A minibinder for the chi subunit of DNA polymerase III

The binder covers a surface of loops and neighbouring helices, where aromatic rings, a leucine and exposed backbone groups offer places to grip. This surface belongs to the chi subunit of DNA polymerase III from Burkholderiaceae. All structures here are computed, and every verdict on binding comes from a prediction about the interface rather than a measurement.

Target sequence: MTRIDFHTHVGIDAQRLNYACRLARKVYAAGETLCVIADDDLLRAFDAQLWTFSALDFIPHCRAEDAHATATPIILGAHGVDASAQQILLNLGTEIPPDFVRFTRLLEVVGAEEAQLHAARARYRFYRDRGYPIHMYQYSA

Starting binder: GELEEMEAKLRASAKLGKKLHKLVKKNPDPGSEPFKMYEELEKDHKEAVEEYERAKAAAEAAQ

This is the structural model for those sequences.
């Protein structure tokens, strides 16, 4: 049964994206594979930031539609992307990922903006009401 | 010091990895020389990061 990890108090905009980059690095360092789901604008920002957030790191990632995706541990995509080879899902969006049950873990990275918090509470209730194991991580910078 | 030398090597390696990624994206042939270099660099860089993190932790513990 998919484990749901909620990461809260991660800030907004670049701070939230930096937090998500650190999560992606941790997944990669552990030898695990990741799919990141976001809207196109946010996905472009995350893609760029993952290349630049740490000058010491080289963290291979690409769009799911890129031809070299099958050799890449971290895939970026929109909702409904084919990520059957990935173990972990990271959600930067506001909707429940429709295929999240296929993953061993779902990482919910919740921005501090009111609309994102509101949407996240609805997703939390959805997972809770269906009996998914939920772990809460409140970031303190 | 030793940690600064490791950081310099990681920084150079990360820059090379980003450049190789651009080449692989333009020509994603797994048999090509740039693609082989990209995959080998990924392995080598990951190992170097692990070594660096161990050295950094050891230095902090000695303080």

The 63-residue binder lays two helices on the target. The first runs from target L56 past W51 to H68, and the second returns past target P60, F58 and Y28. Each trial edits binder positions in the best design so far and is compared with that design.

Trial 1. Binder K46 lies against target Y28 and A29 and hydrogen-bonds to the Y28 backbone. What does K to F at position 46 do?

Prediction: The edit is predicted to be tolerated, with no real gain, and is not kept. The ring touches both residues but loses the hydrogen bond, for which nonpolar contact may compensate.

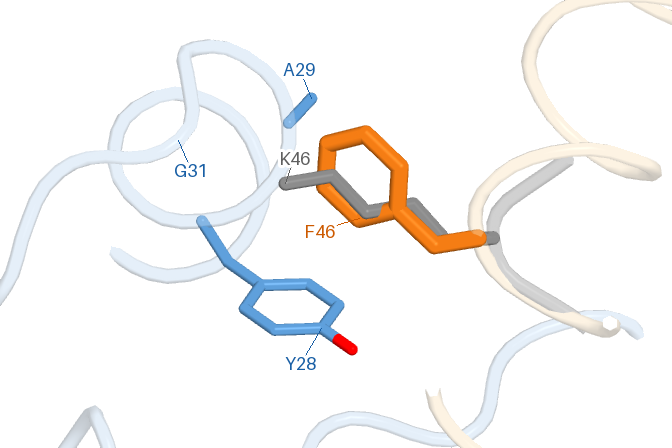
K to F at position 46, with the old side chain gray, the new one orange, and target Y28, A29 and G31 blue. Only one of the repeated predictions is pictured each time, with dashes for its possible hydrogen bonds; only those that persist from model to model count as bonds in the text.

Trial 2. Binder L10, in the first helix, rests on target L56. How does L to D at position 10 fare?

Prediction: It ranks far worse, and no reliable complex emerges. A short, charged side chain is probably a poor partner for a greasy leucine.

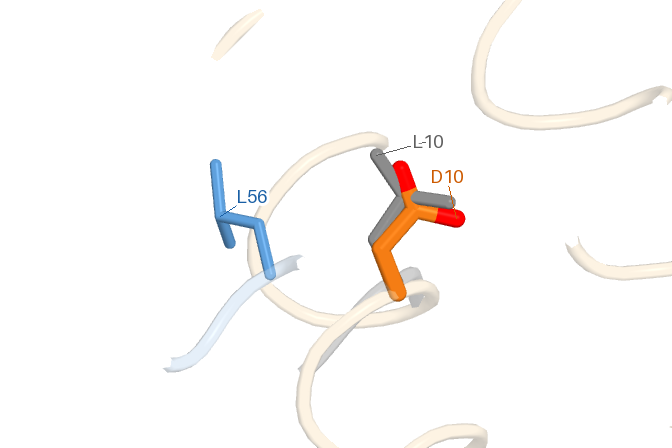
L to D at position 10 near target L56, overlaid on the earlier pose.

Trial 3. Binder H21 touches target W51 and hydrogen-bonds to H68 and the H61 backbone. Binder E42 hydrogen-bonds to target Y28 and touches P60. What follows from H to L at position 21 with E to I at position 42?

Prediction: A large predicted loss follows, leaving the binder's placement uncertain. Neither new side chain can hydrogen-bond, though either edit could be responsible.

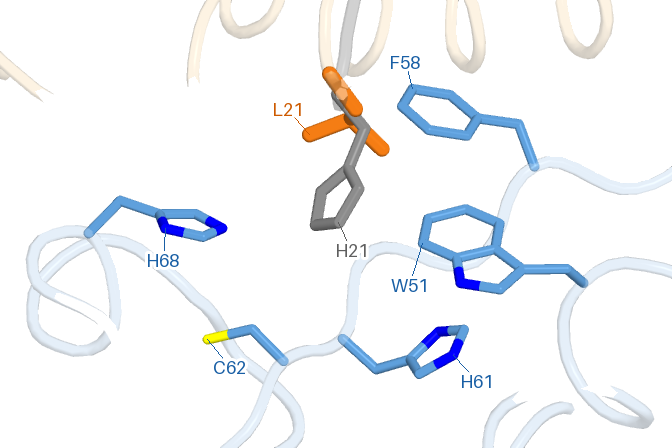
H to L at position 21, laid onto the earlier pose, with target W51, H61 and H68.

Trial 4. Binder E42 meets target Y28 and P60 from the second helix. What about E to T at position 42 alone?

Prediction: Predicted affinity falls sharply, with no dependable binding arrangement. Threonine may be too short to reach target Y28, a contact this version of the binder seems to need.

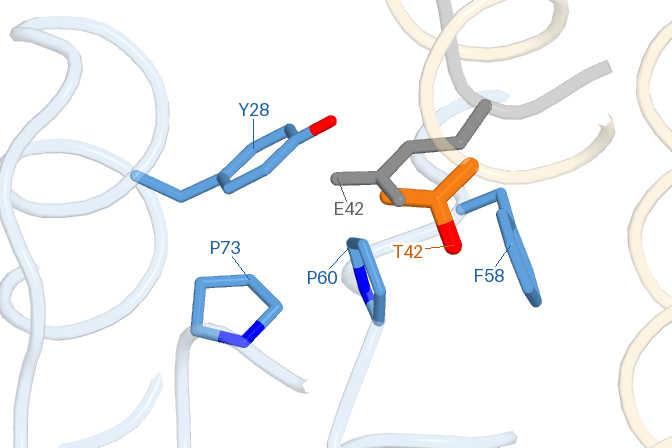
E to T at position 42, with target Y28, F58 and P60.

Trial 5. Binder V24 leans on target H68. What is the effect of V to N at position 24?

Prediction: The design ranks worse. Asparagine finds no lasting partner, binder H21 loses its bond to target H61, and binder K25 leaves target H68. Valine's nonpolar contact may steady this end of the helix.

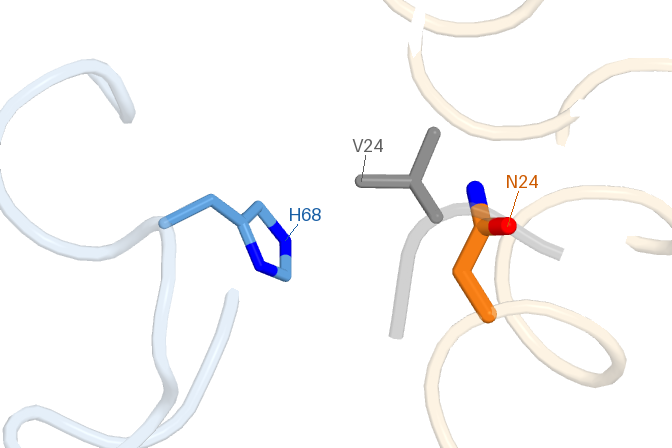
V to N at position 24, with target H68.

Trial 6. Binder K25 also touches target H68. How does K to R at position 25 compare?

Prediction: It is predicted to be very damaging. Arginine keeps that contact and adds a salt bridge to target D66, but binder E42 and K46 lose some contacts with target Y28 and A29. The new pairing may shift the binder at their expense.

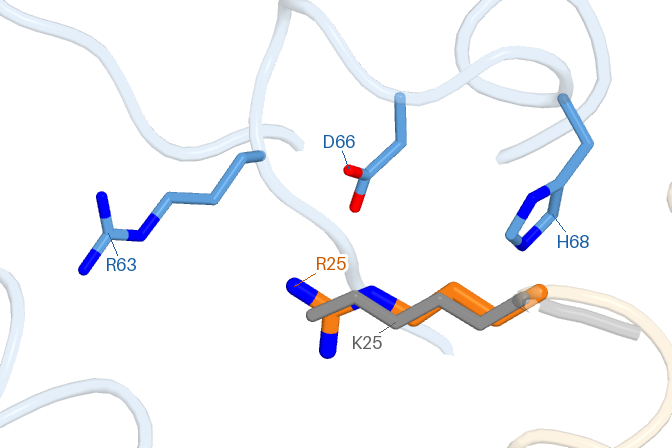
K to R at position 25, with target R63, D66 and H68.

Trial 7. Binder Y38 and H45 touch target F58, H45 also hydrogen-bonds to the target backbone at L56 and F58, and binder L41 has no stable contact. What comes of Y to P at position 38, L to F at position 41 and H to Y at position 45?

Prediction: The set ranks far worse and cannot be placed reliably. Proline may disrupt the second helix, although the larger rings could also contribute.

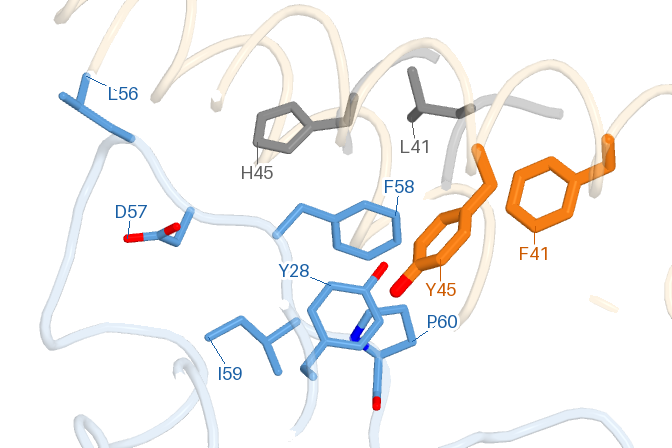
H to Y at position 45 and L to F at position 41, overlaid on the earlier pose near target Y28, L56 and F58.

Trial 8. Binder K18 lies on target W51 and hydrogen-bonds to its backbone. Binder M37 has no regular target partner, and binder E39 grazes target A71. What happens with K to R at position 18, M to K at position 37 and E to M at position 39?

Prediction: Predicted affinity rises, and all three edits are carried forward. Their own contacts stay the same, while binder H21 now also presses against target H68. The contacts do not reveal which edit helps.

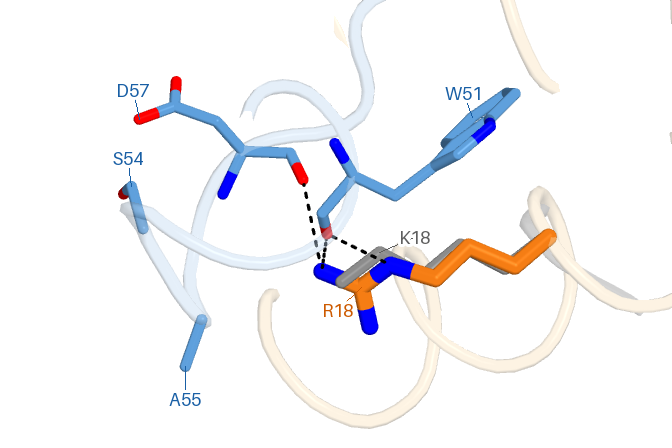
K to R at position 18, with target W51, S54, A55 and D57.

Trial 9. Binder H21 engages target W51, H61 and H68, binder M39 brushes target A71, and binder E42 meets target Y28 and P60. How do H to W at position 21, M to Q at position 39 and E to I at position 42 fare?

Prediction: They bring a large predicted loss, with no trustworthy pose. Tryptophan may be too bulky for the histidine's site, but its effect is not isolated.

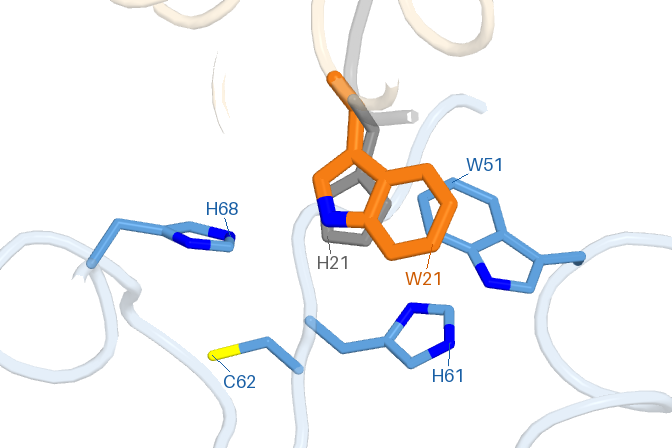
H to W at position 21, with target W51, H61 and H68.

Trial 10. Binder E42 still hydrogen-bonds to target Y28 and touches P60. What does E to T at position 42 do in the best design so far?

Prediction: It is predicted to be advantageous and is kept. Threonine gives up target Y28 but stays on P60, and binder M39 settles against target A71. The same edit ranks far worse in trial 4, so its value evidently depends on the edits from trial 8, which may make the hydrogen bond dispensable.

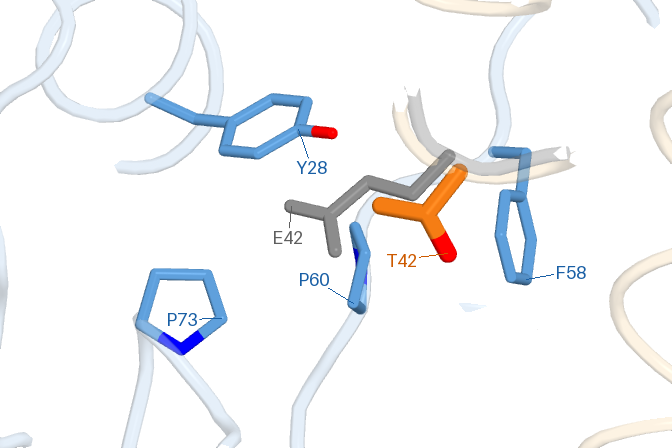
E to T at position 42, with target Y28, F58 and P60.

Trial 11. Binder R18 touches target W51 and bonds to its backbone, while binder V49 only skims target L56 and D57. What results from R to V at position 18 with V to K at position 49?

Prediction: The pair is predicted to stabilize the complex and is carried forward. Valine loses the hydrogen bond but contacts both target W51 and F58. Lysine forms a salt bridge with target D57, despite the positive target R25 nearby. Nonpolar packing, charge pairing or both could explain the gain.

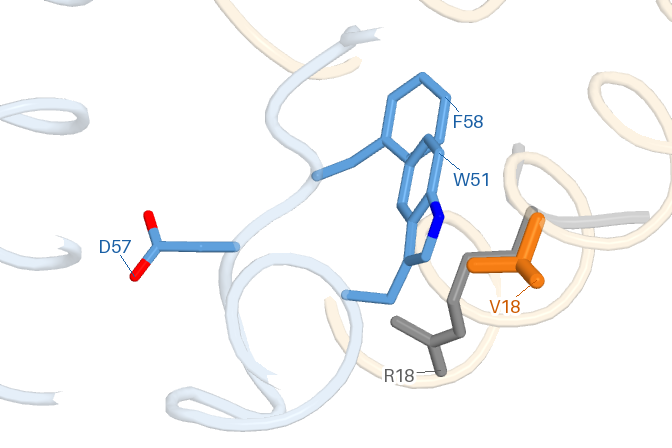
R to V at position 18, with target W51, D57 and F58.

Trial 12. Binder G17 scarcely reaches target F58, and binder F35 now only brushes target H68 and A71. What about G to I at position 17 with F to N at position 35?

Prediction: Predicted affinity falls steeply. Isoleucine and binder T42 meet target F58 as binder L41 leaves it. Asparagine makes no lasting contact, and binder H21 loses its packing against target H68. The lost ring may have supported that region, or isoleucine may fit awkwardly.

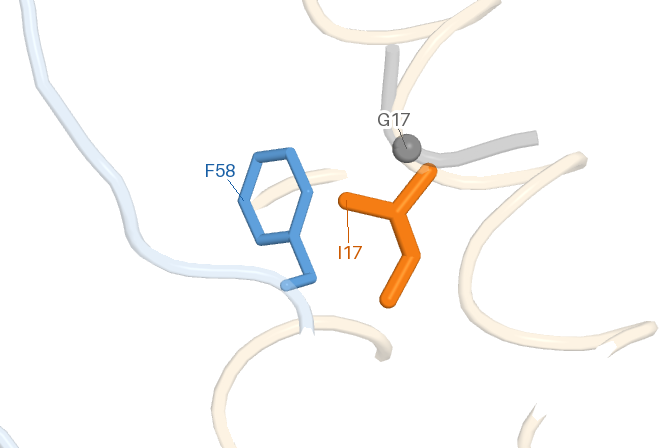
G to I at position 17, with target F58.

Trial 13. Binder K49 pairs with target D57, close to target R25. What does K to R at position 49 change?

Prediction: The ranking holds about level, and lysine stays. Arginine adds packing against target D57, but retains both the salt bridge and the nearby like charge, probably leaving a similar balance.

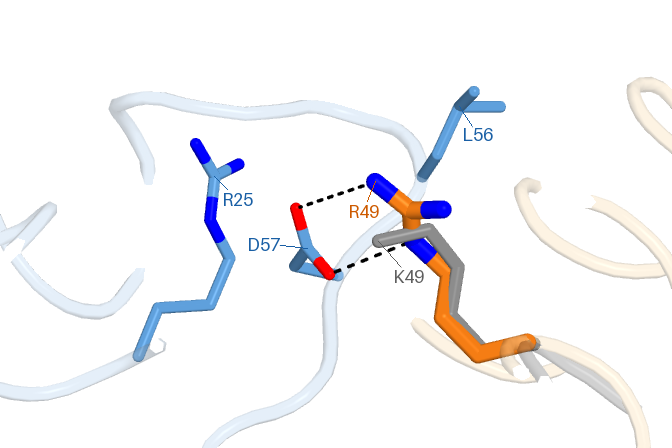
K to R at position 49, with target R25, L56 and D57.

Trial 14. Binder R11 lies across target A55 and L56, and binder K25 touches target H68. How do R to A at position 11 and K to H at position 25 compare?

Prediction: Predicted affinity is essentially unchanged, and neither is kept. Alanine hardly reaches its partners, while histidine stays on target H68 and hydrogen-bonds to D66. Both effects may be small, or they may cancel.

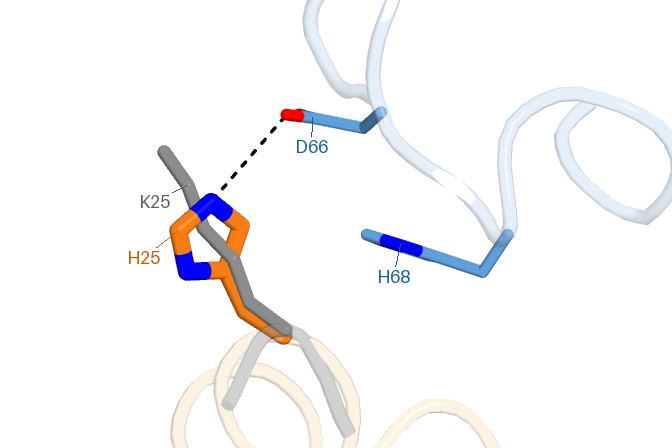
K to H at position 25, with target D66 and H68.

Trial 15. Binder H21 links target W51, H61 and H68, while binder K46 touches target Y28 and A29 and bonds to the Y28 backbone. What follows H to R at position 21 with K to E at position 46?

Prediction: They are predicted to destabilize the complex greatly. Arginine retains only target W51, and glutamate only packing against target Y28. The hydrogen bonds lost at both sites are a plausible cause.

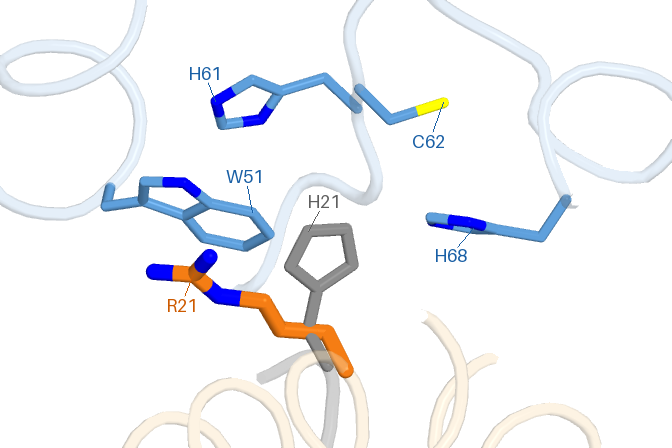
H to R at position 21, with target W51, H61 and H68.

Trial 16. Binder A14 grazes target A55, D57 and F58, binder V24 touches target H68, and binder K46 holds target Y28 and A29. What happens with A to S at position 14, V to S at position 24 and K to Q at position 46?

Prediction: The result is a predicted loss. Binder S14 hydrogen-bonds to the target D57 backbone and binder S24 to target H68, but binder H21 and K25 lose hold of H68. Glutamate keeps only packing against target Y28. The new bonds apparently fail to repay these losses.

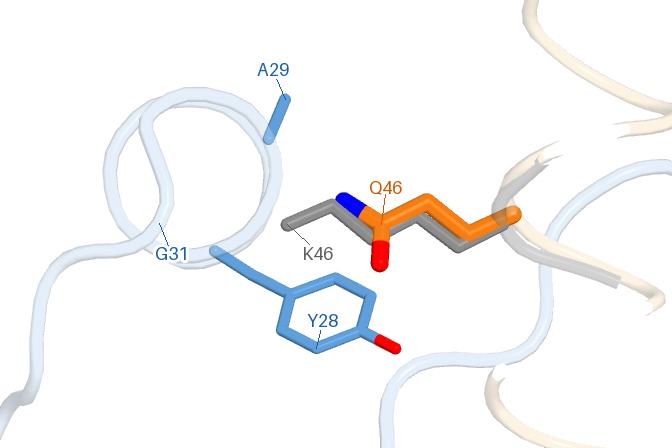
K to Q at position 46, with target Y28, A29 and G31.

Trial 17. Binder G17 sits at the edge of target F58, binder K46 meets target Y28 and A29, and binder Y52 covers target L56. How do G to D at position 17, K to W at position 46 and Y to M at position 52 fare?

Prediction: The design ranks far worse, without a credible bound position. A charge beside target F58 may be costly, though the other edits cannot be cleared.

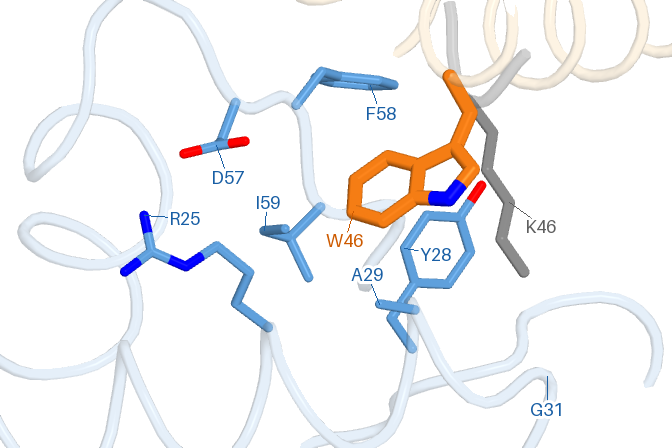
K to W at position 46, with target R25, Y28 and A29.

Trial 18. Binder K25 touches target H68, and binder H45 rests on target F58 while bonding to the L56 and F58 backbone. What comes of K to H at position 25 with H to Y at position 45?

Prediction: The pair is predicted to be severely damaging. Histidine trades target H68 for a bond to D66, while tyrosine keeps the old contacts and adds target D57. These contacts hardly explain the loss. Since the edit at position 25 is tolerated in trial 14, tyrosine's bulk is the likelier cause.

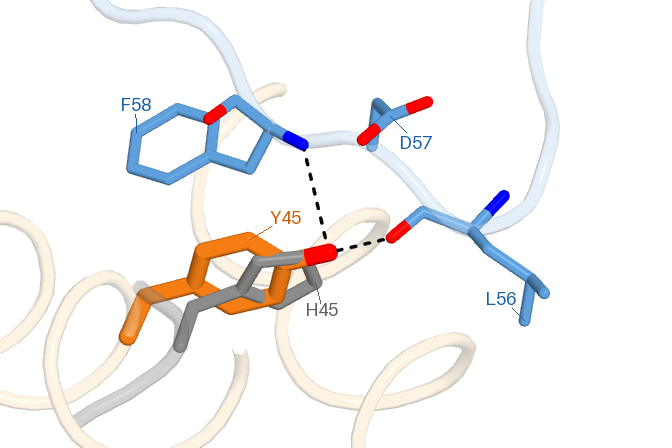
H to Y at position 45, with target L56, D57 and F58.

Trial 19. Binder G17 just reaches target F58, and binder Y38 lies against it. What do G to L at position 17 and Y to F at position 38 do?

Prediction: They rank about the same and are not kept. Both new side chains and binder T42 contact target F58, binder L41 leaves it, and binder F35 meets target A71. The packing may be rearranged more than improved.

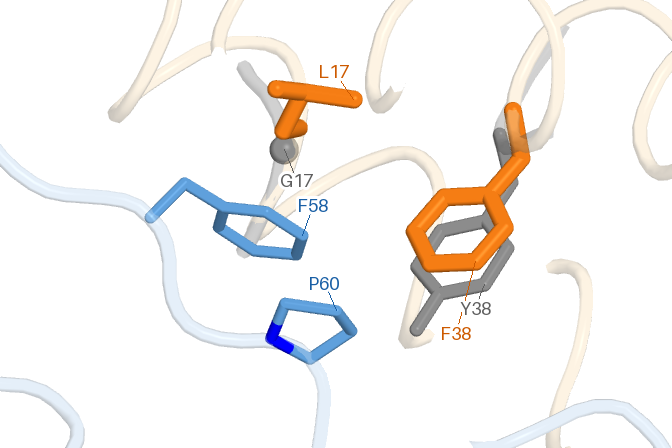
Y to F at position 38 and G to L at position 17, with target F58 and P60.

The overall best design comes from trial 11 and carries binder V18, K37, M39, T42 and K49. It ranks far better than the start, and its interface is predicted with confidence.

Final binder: GELEEMEAKLRASAKLGVKLHKLVKKNPDPGSEPFKKYMELTKDHKEAKEEYERAKAAAEAAQ

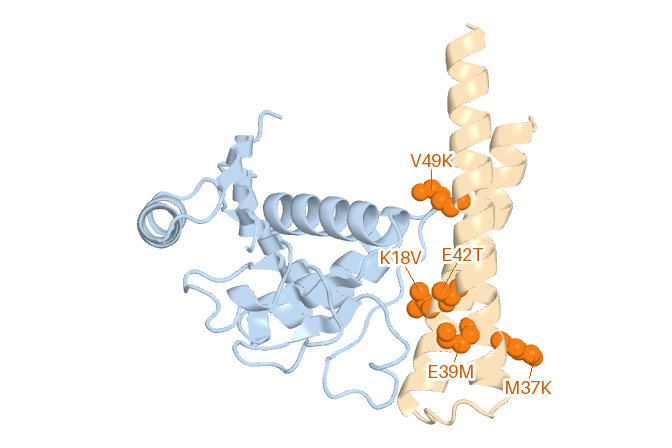
The final complex, with the target pale blue, the binder pale orange and side chains that differ from the start as orange spheres.

For this target, the predictions favor nonpolar contact around target L56, supplied by binder L10 and Y52 alongside E7 and R11, and around target W51 and F58, which binder V18 bridges while binder Y38 and L41 flank F58. They also favor histidines at binder positions 21 and 45, each combining contact with an aromatic ring and hydrogen bonding to the target backbone. Every design replacing either ranks far worse, although always with other edits present.

Around this core, the predictions favor a small nonpolar side chain at position 24 against target H68 and a positive one at position 49 beside target D57. Threonine at position 42 suits target P60 only once other edits are in place, and position 46 accepts lysine or phenylalanine against target Y28. The predictions argue against aspartate at position 10, arginine at position 25 and, less certainly, proline within the second helix or a charge beside target F58. They also discourage new polar contacts that come at the cost of existing ones.